# Minibinder variants against a phage XkdN-like protein

The target was a phage XkdN-like protein from Peptoniphilaceae.

Target sequence: MSNKFENKKVEVRGTEYLIQKIPTREAIRLRQQWQEGGVVDDEKMIDLCLEHFVISPKKKMEDFDSIVELQELIQECISFVYLGK

Starting binder sequence: SLLRILYQIRYLVFRAIISIALNGPDAESEKLLKAIEKLAKKATKKVQKIVSAFVKTVEEIEKENDPDKVAKKVEALKDFSKLIGKEIDKNQ

Folding the sequences together gives this model.
């Protein structure tokens, strides 16, 4: 099991976020939690991404004024954690 | 209104990007692409071009056999959601 945790700063619509990877086994388990029958549950996915992949600033879904900002942040998390960039 | 249509397109593009990143192109992402193309007909020519390029990129991903090239093309899909976001900004 890998013990390496990488993090990365991303700027999304003027706000700088620090995002992180998690252990591979946990990332796979999270991905399974937000999919039912191969279909992603958006609300579960967003909540889990904000909880596990965003170090700072810590925000919940309801704290975002801009859904575009929220969605772009989630894309950055998925790219970093699951695509290796 | 055009703004409402742009938000709908952006959302579906976001959904498609995530689905493709997690599962690769499949029946679910195909349904999303068809919905995106249908909505794009109600948008501007510029948005139609962005959507067309997005669909073509997904088709290239489906045909690509080199995992490193697949990963690069999937990562590049984020650019399309940003381009739609810029069109939203222009119309607010």
């Amino acid at each position: 099991m890998s013990n390496k945790f990488e993090n990365k700063k991303v700027e999304v619509r003027g706000t700088e976020y620090l995002i992180q990877k998690i252990p591979t086994r946990e990332a796979i388990r999270l991905r399974q939690q937000w999919q039912e029958g191969g279909v992603v549950d958006d609300e579960k996915m967003i909540d889990l991404c904000l909880e596990h992949f965003v170090i700072s600033p810590k925000k919940k879904m309801e704290d975002f004024d801009s859904i575009v900002e929220l969605q772009e942040l989630i894309q950055e998390c998925i790219s970093f954690v699951y695509l290796g960039k | 209104s055009l703004l409402r249509i742009l938000y709908q397109i952006r959302y579906l593009v976001f959904r498609a990007i995530i689905s493709i990143a997690l599962n690769g192109p499949d029946a679910e992402s195909e349904k999303l692409l068809k919905a995106i193309e249908k909505l794009a007909k109600k948008a501007t020519k510029k948005v139609q071009k962005i959507v067309s390029a997005f669909v073509k990129t997904v088709e290239e991903i489906e045909k690509e056999n080199d995992p490193d090239k697949v990963a690069k093309k999937v990562e590049a899909l984020k650019d399309f959601s940003k381009l739609i976001g810029k069109e939203i900004d222009k119309n607010q």

All structures and effects on binding described here came from a prediction model, not from laboratory measurements.

## 1. Ser81Gly

Ser81Gly, in helix 4 of the binder, was predicted to be helpful relative to the starting design. Ser81 had hydrogen-bonded to target Gln75, whereas glycine made no lasting contact. Binder Ile17 and Lys78 now packed against Gln75 in place of Phe14, so removing the side chain may have let the helices settle differently around that residue. This variant became the reference.

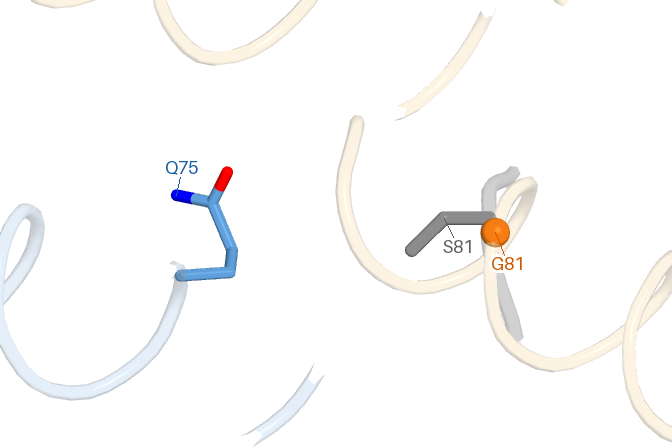
Ser81Gly beside target Gln75, with the old side chain in gray, the new residue in orange and the target in blue. In every panel, a dashed line is a polar contact in that particular model; only those that persist from model to model count as bonds in the text.

## 2. Arg15Ala and Asp89Glu

With Arg15Ala in helix 1 and Asp89Glu in helix 4, the design was much less likely to bind, by the model. Arg15 had rested against target Asp42, and Asp89 had formed a salt bridge with target Arg13. The variant could not be placed reliably on the target. Losing a positive charge beside Asp42 was a plausible cause, but the two substitutions were not separated. Neither was kept.

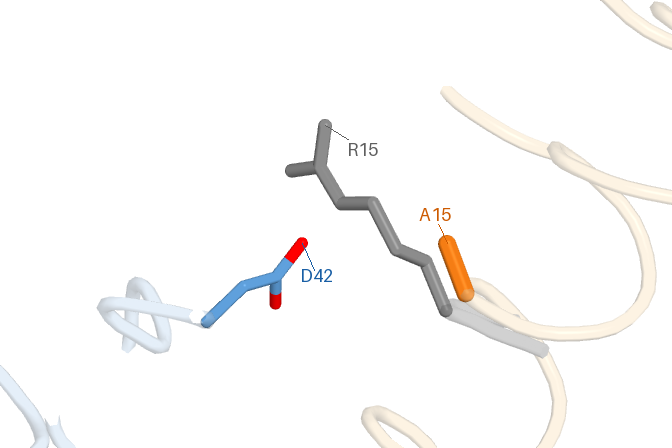
Arg15Ala beside target Asp42.

## 3. Lys72Arg

Lys72Arg, in helix 4, was predicted to be harmless but brought no gain. The lysine had no stable contact with the target, and the arginine only grazed target Lys85. Both side chains are positive, so neither offered that lysine a complementary charge. The reference stayed as it was.

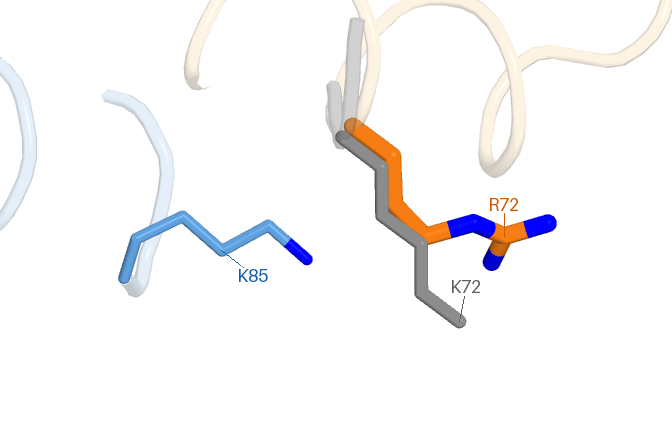
Lys72Arg near target Lys85.

## 4. Ala21Arg

The helix 1 variant Ala21Arg was predicted to bind far more weakly than the reference. Ala21 had sat against target Leu83, and with arginine the model found no dependable binding arrangement. A long, charged side chain probably could not fit where a methyl group had met a hydrophobic surface. Alanine was retained.

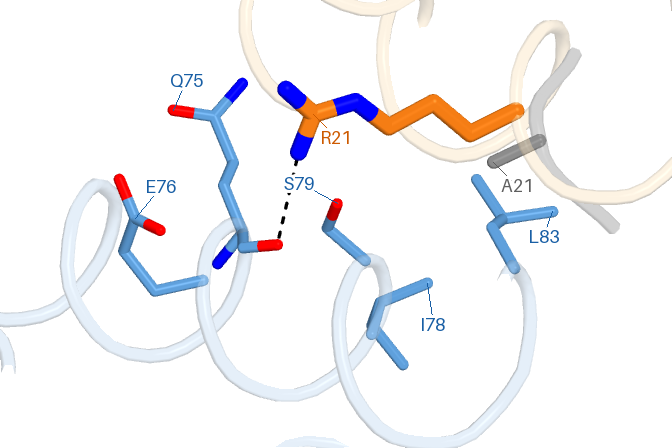
Ala21Arg among target Gln75, Glu76, Ile78, Ser79 and Leu83.

## 5. Leu22Tyr and Lys78Leu

Combining Leu22Tyr in helix 1 with Lys78Leu in helix 4 was predicted to be very harmful. Leu22 had packed against target Arg31, Trp34 and Tyr82, while Lys78 had lain along target Gln75 and Glu76, forming a salt bridge with the latter. The variant's placement was too uncertain to show new contacts. Added bulk at position 22, lost charge at position 78 or both could have been responsible, and the pair was dropped.

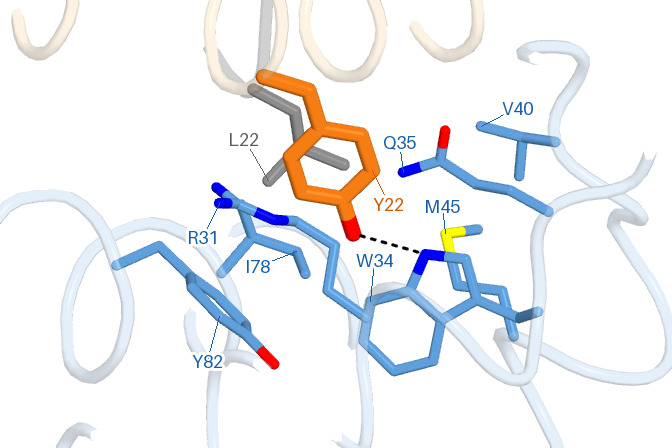
Leu22Tyr with surrounding target residues, including Arg31, Trp34 and Tyr82.

## 6. Lys86Gln

Lys86Gln, in helix 4, left the design about as likely to bind, by the model. Lysine and glutamine each made only glancing contact with target Arg13, which suggested that the charge at this peripheral position mattered little. The substitution was not carried forward.

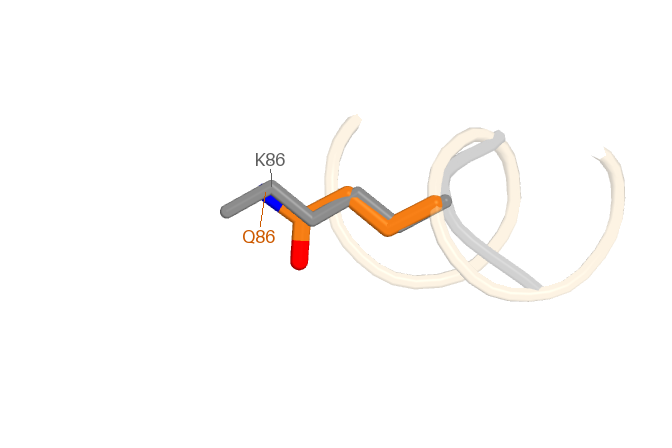
Lys86Gln, with no target residue near enough to be drawn.

## 7. Leu22Tyr

On its own, Leu22Tyr was predicted to make the design bind much more weakly. Tyrosine still lay against target Arg31, but it lost leucine's packing with target Trp34 and Tyr82 and the backbone hydrogen bond to Arg31. The rigid, larger ring apparently fitted this aromatic site poorly. This substitution was enough to account for the result of variant 5, leaving the effect of Lys78Leu unknown. Leu22 stayed.

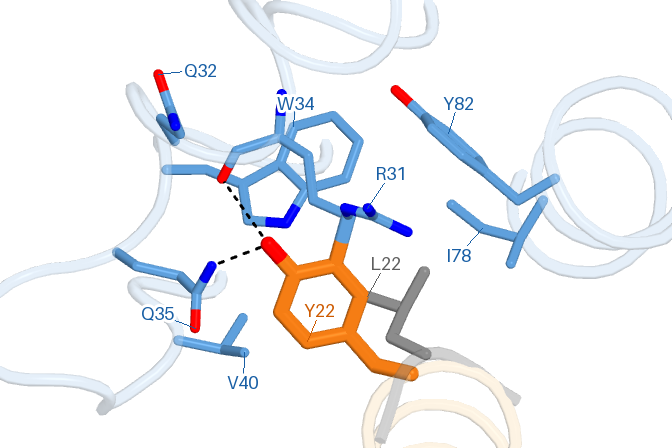
Leu22Tyr near target Arg31, Gln32, Trp34 and Tyr82.

## 8. Ile18Lys

By the model, Ile18Lys in helix 1 made binding far less likely. Ile18 had packed against target Met45 and Ile78, and no trustworthy complex emerged with lysine. Burying a charged amino group among nonpolar side chains is costly, which probably explained the result. The reference kept isoleucine.

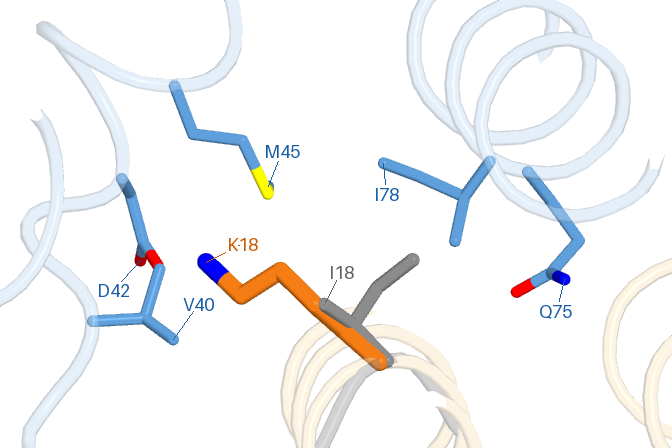
Ile18Lys laid onto the reference's pose, among target Val40, Asp42, Met45, Gln75 and Ile78.

## 9. Arg10Asn

The Arg10Asn variant, altered in helix 1, was predicted to bind about as tightly as the reference. Arginine had packed against target Gln71 and hydrogen-bonded to it, while the shorter asparagine only brushed target Val68 and Gln71. Binder Phe14 regained its contact with target Gln75. The arginine's interactions therefore seemed dispensable or easily offset. The reference was unchanged.

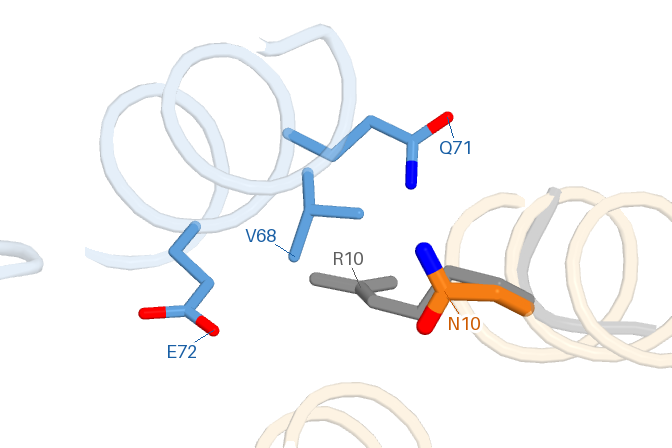
Arg10Asn facing target Val68, Gln71 and Glu72.

## 10. Tyr11Lys

Tyr11Lys, in helix 1, was predicted to be strongly harmful. Tyr11 had both packed against target Asp42 and hydrogen-bonded to it. Despite its opposite charge, lysine did not pair with that aspartate and merely skimmed target Gln71. Binder Ile17 and Lys78 also lost their packing with target Gln75. The ring probably held its hydroxyl in a position that a flexible amine did not reproduce, and tyrosine was retained.

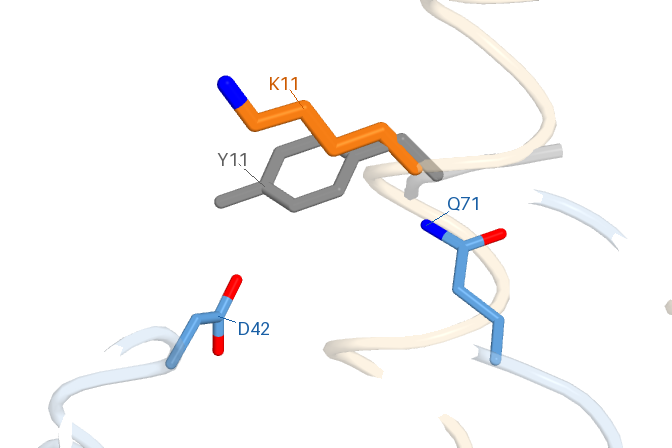
Tyr11Lys with target Asp42 and Gln71.

## 11. Val74Ile

Val74Ile, in helix 4, was predicted to be neutral. Valine and isoleucine both packed against target Leu83, so the site appeared to accept a slightly larger branched side chain without rewarding it. Valine remained in the reference.

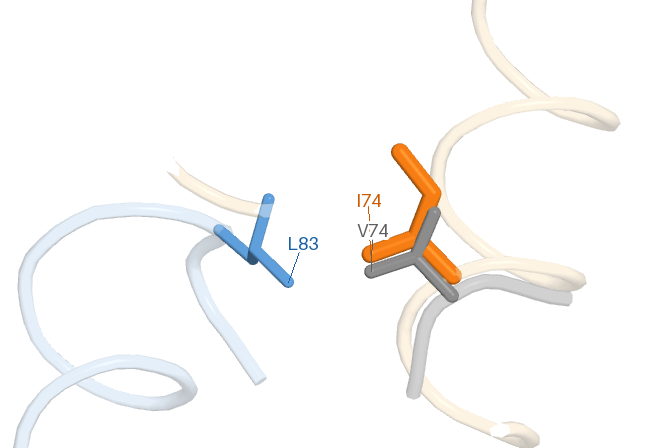
Val74Ile beside target Leu83.

## 12. Arg10Ile and Lys72Asp

The variant carrying Arg10Ile in helix 1 and Lys72Asp in helix 4 was predicted to bind more tightly. Position 10 exchanged its contacts with target Gln71 for hydrophobic packing against target Val68. Asp72 formed a salt bridge with target Lys85, which neither lysine nor arginine at this position could offer. Both changes were chemically plausible sources of the gain, and neither was tried alone. They were carried forward together in the new reference.

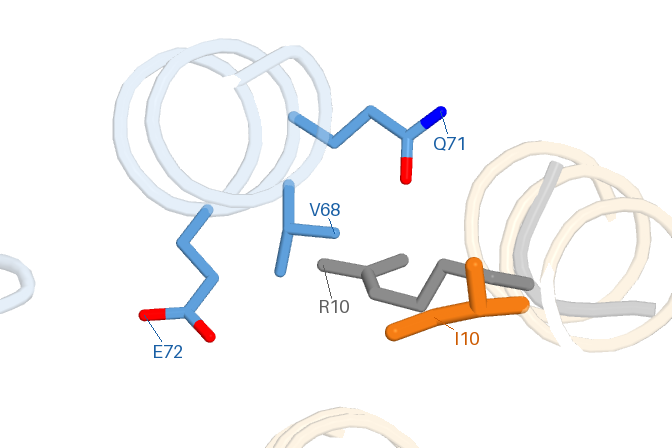
Arg10Ile facing target Val68, Gln71 and Glu72.

## 13. Arg15His

Arg15His, in helix 1, made the design less likely to bind, by the model. Histidine packed against target Val40 and Asp42, but replaced arginine's salt bridge to Asp42 with a hydrogen bond. Binder Leu22 and Asn23 also lost their hydrogen bonds to target Arg31. A shorter, mostly neutral side chain seemed a poorer partner for the aspartate, consistent with variant 2. Arg15 was kept.

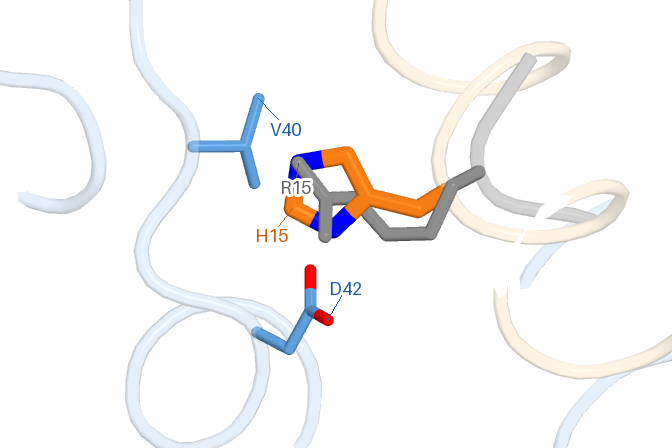
Arg15His beside target Val40 and Asp42.

## 14. Ile10Val

Shortening the same helix's residue 10 through Ile10Val was predicted to be harmless. Isoleucine had packed against target Val68, whereas valine scarcely reached Val68 or Gln71. Close packing here thus appeared to matter little. That hinted at Asp72 as the larger contributor in variant 12, without establishing it. The reference retained Ile10.

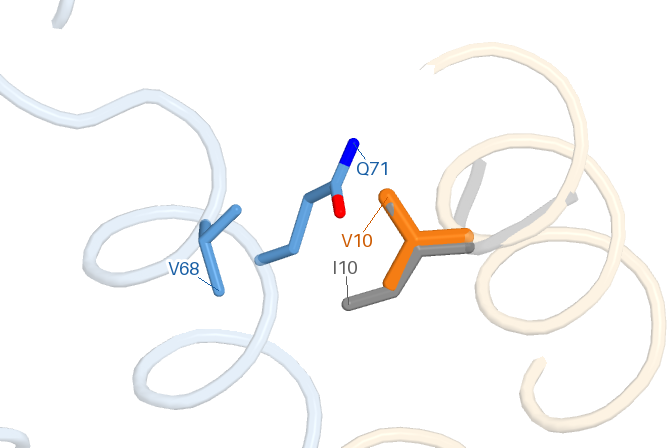
Ile10Val near target Val68 and Gln71.

## 15. Val13Phe

Val13Phe, in helix 1, was predicted to be helpful. Neither residue made a persistent contact with the target, so direct contacts did not explain the gain. Nearby, binder Phe14, Ile17 and Ile18 gained packing against target Ile46, Gln75 and Val40, respectively, while hydrogen bonds to target Arg31 were lost. The larger side chain may have adjusted how helix 1 sat on the target. This variant became the reference.

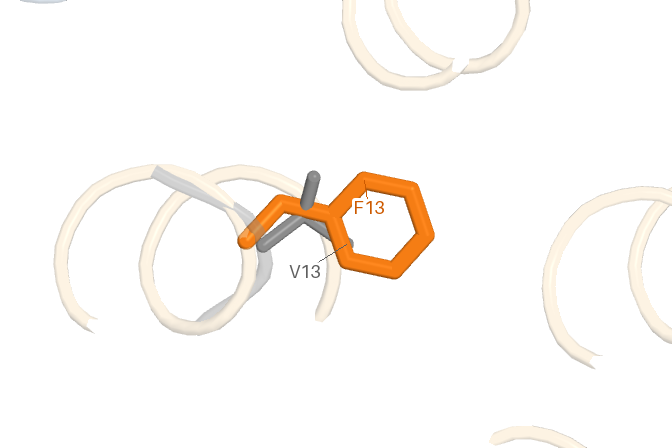
Val13Phe, with no target residue within drawing distance.

## 16. Phe14Arg and Asn23Ser

Together, the helix 1 substitutions Phe14Arg and Asn23Ser gave a design predicted to bind far more weakly. Phe14 had nestled among target Met45, Ile46, Gln71, Ile74 and Gln75. Arginine instead formed a salt bridge with target Glu72, close to the like charge of target Arg13. Ser23 lost asparagine's hydrogen bonds to target Gln35 and the backbone of Gly38. Either loss could have contributed, and neither substitution was kept.

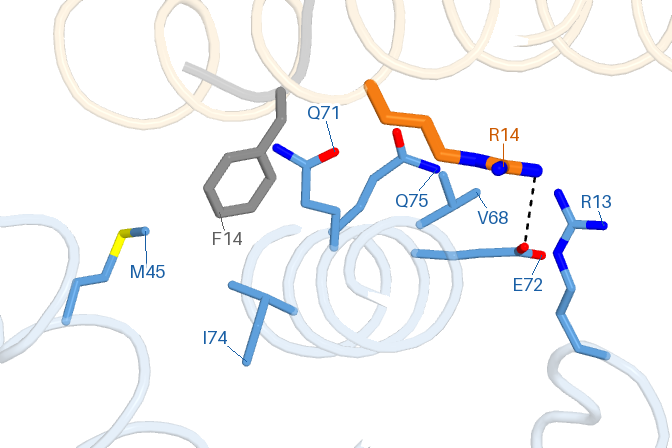
Phe14Arg among target residues including Arg13, Met45, Glu72 and Ile74.

## 17. Ile18Phe

Ile18Phe was predicted to be very harmful. The ring kept isoleucine's contacts with target Met45, Gln75 and Ile78, but touched Ile74 instead of Val40. Along helix 1, binder Tyr7, Ile17 and Asn23 lost contacts with target Val68, Gln75 and Gln35, respectively, as though the ring had nudged the helix aside. Taken with Ile18Lys, this suggested that the site depended on shape as well as hydrophobicity. Ile18 stayed.

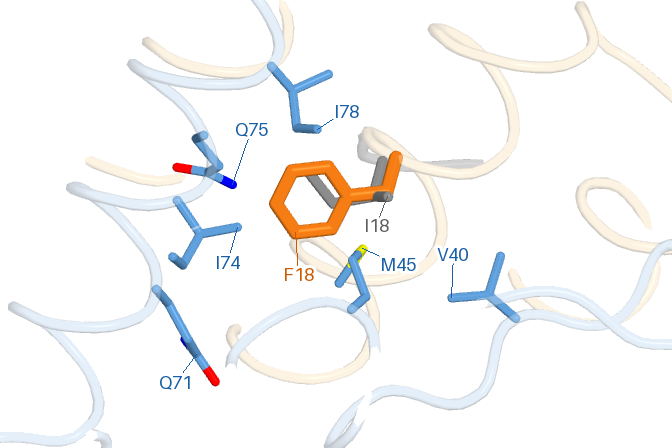
Ile18Phe among target residues including Val40, Met45, Ile74 and Ile78.

## 18. Phe14Gln

With Phe14Gln alone, the design was much less likely to bind, by the model. Glutamine still lay against target Gln71 and Gln75 and hydrogen-bonded to the backbone of target Val68, but no longer engaged Met45, Ile46 or Ile74. Binder Ile18 also lost its packing with target Val40 and Ile78. As with arginine, a new polar interaction apparently could not replace the ring's hydrophobic packing. Phenylalanine was retained.

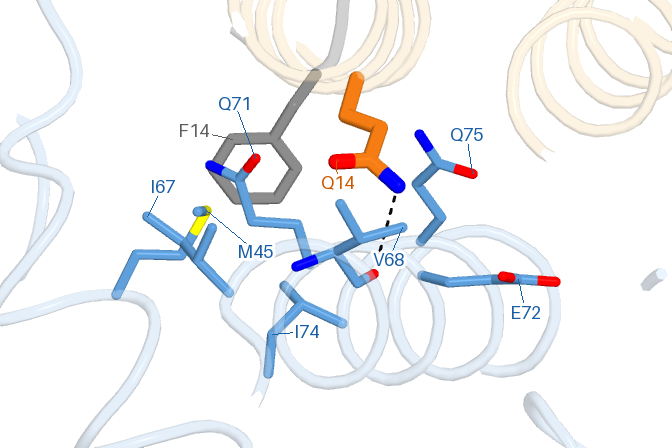
Phe14Gln with target residues including Met45, Val68, Gln71, Ile74 and Gln75.

## 19. Lys82Ile

Lys82Ile, in helix 4, was predicted to make little difference. In the reference, lysine only lightly touched target Glu72 and Glu76, and isoleucine kept a similarly faint contact with Glu72. There seemed to be no firm charge pair to lose. The substitution was not adopted.

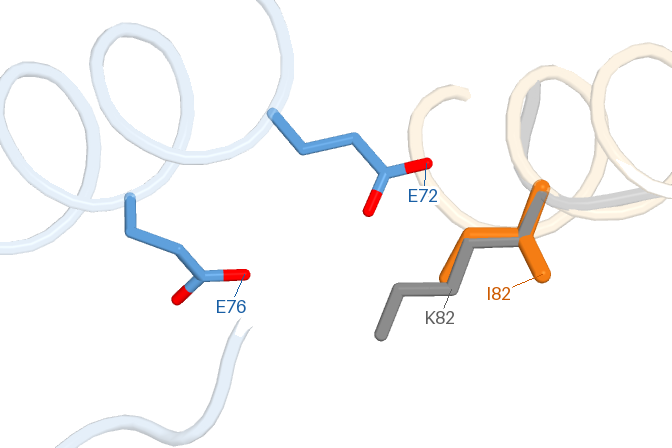
Lys82Ile near target Glu72 and Glu76.

## The best design and what the target favored

The best design was variant 15, which carried Arg10Ile, Val13Phe, Lys72Asp and Ser81Gly. By the model, it was far more likely to bind than the starting design, and its interface was predicted with confidence.

Final binder sequence: SLLRILYQIIYLFFRAIISIALNGPDAESEKLLKAIEKLAKKATKKVQKIVSAFVKTVEEIEKENDPDKVADKVEALKDFGKLIGKEIDKNQ

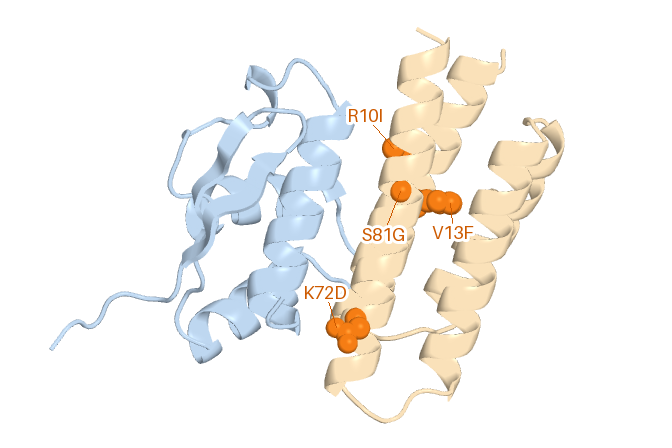
The final complex, with the target in pale blue, the binder in pale orange and the side chains that differ from the start as orange spheres.

The predictions favored a closely fitted hydrophobic face on binder helix 1. Phe14 covered target Met45, Ile46 and Ile74, and the branched Ile18 met target Val40, Met45 and Ile78. The small Ala21 sat against target Leu83, and Leu22 against target Trp34 and Tyr82. Beside this face, target Asp42 was best served by a hydrogen bond from Tyr11 and a salt bridge from Arg15.

On helix 4, the favored design offered complementary charges, with Asp72, Lys78 and Asp89 opposite target Lys85, Glu76 and Arg13, although none of these pairs was isolated as a cause. Glycine at binder position 81 and phenylalanine at 13 appeared to help indirectly, while positions 10, 74, 82 and 86 tolerated the substitutions tried.

The predictions argued against polar or charged side chains at binder positions 14, 18 and 21, against aromatic rings at 18 and 22, and against replacing either partner of target Asp42.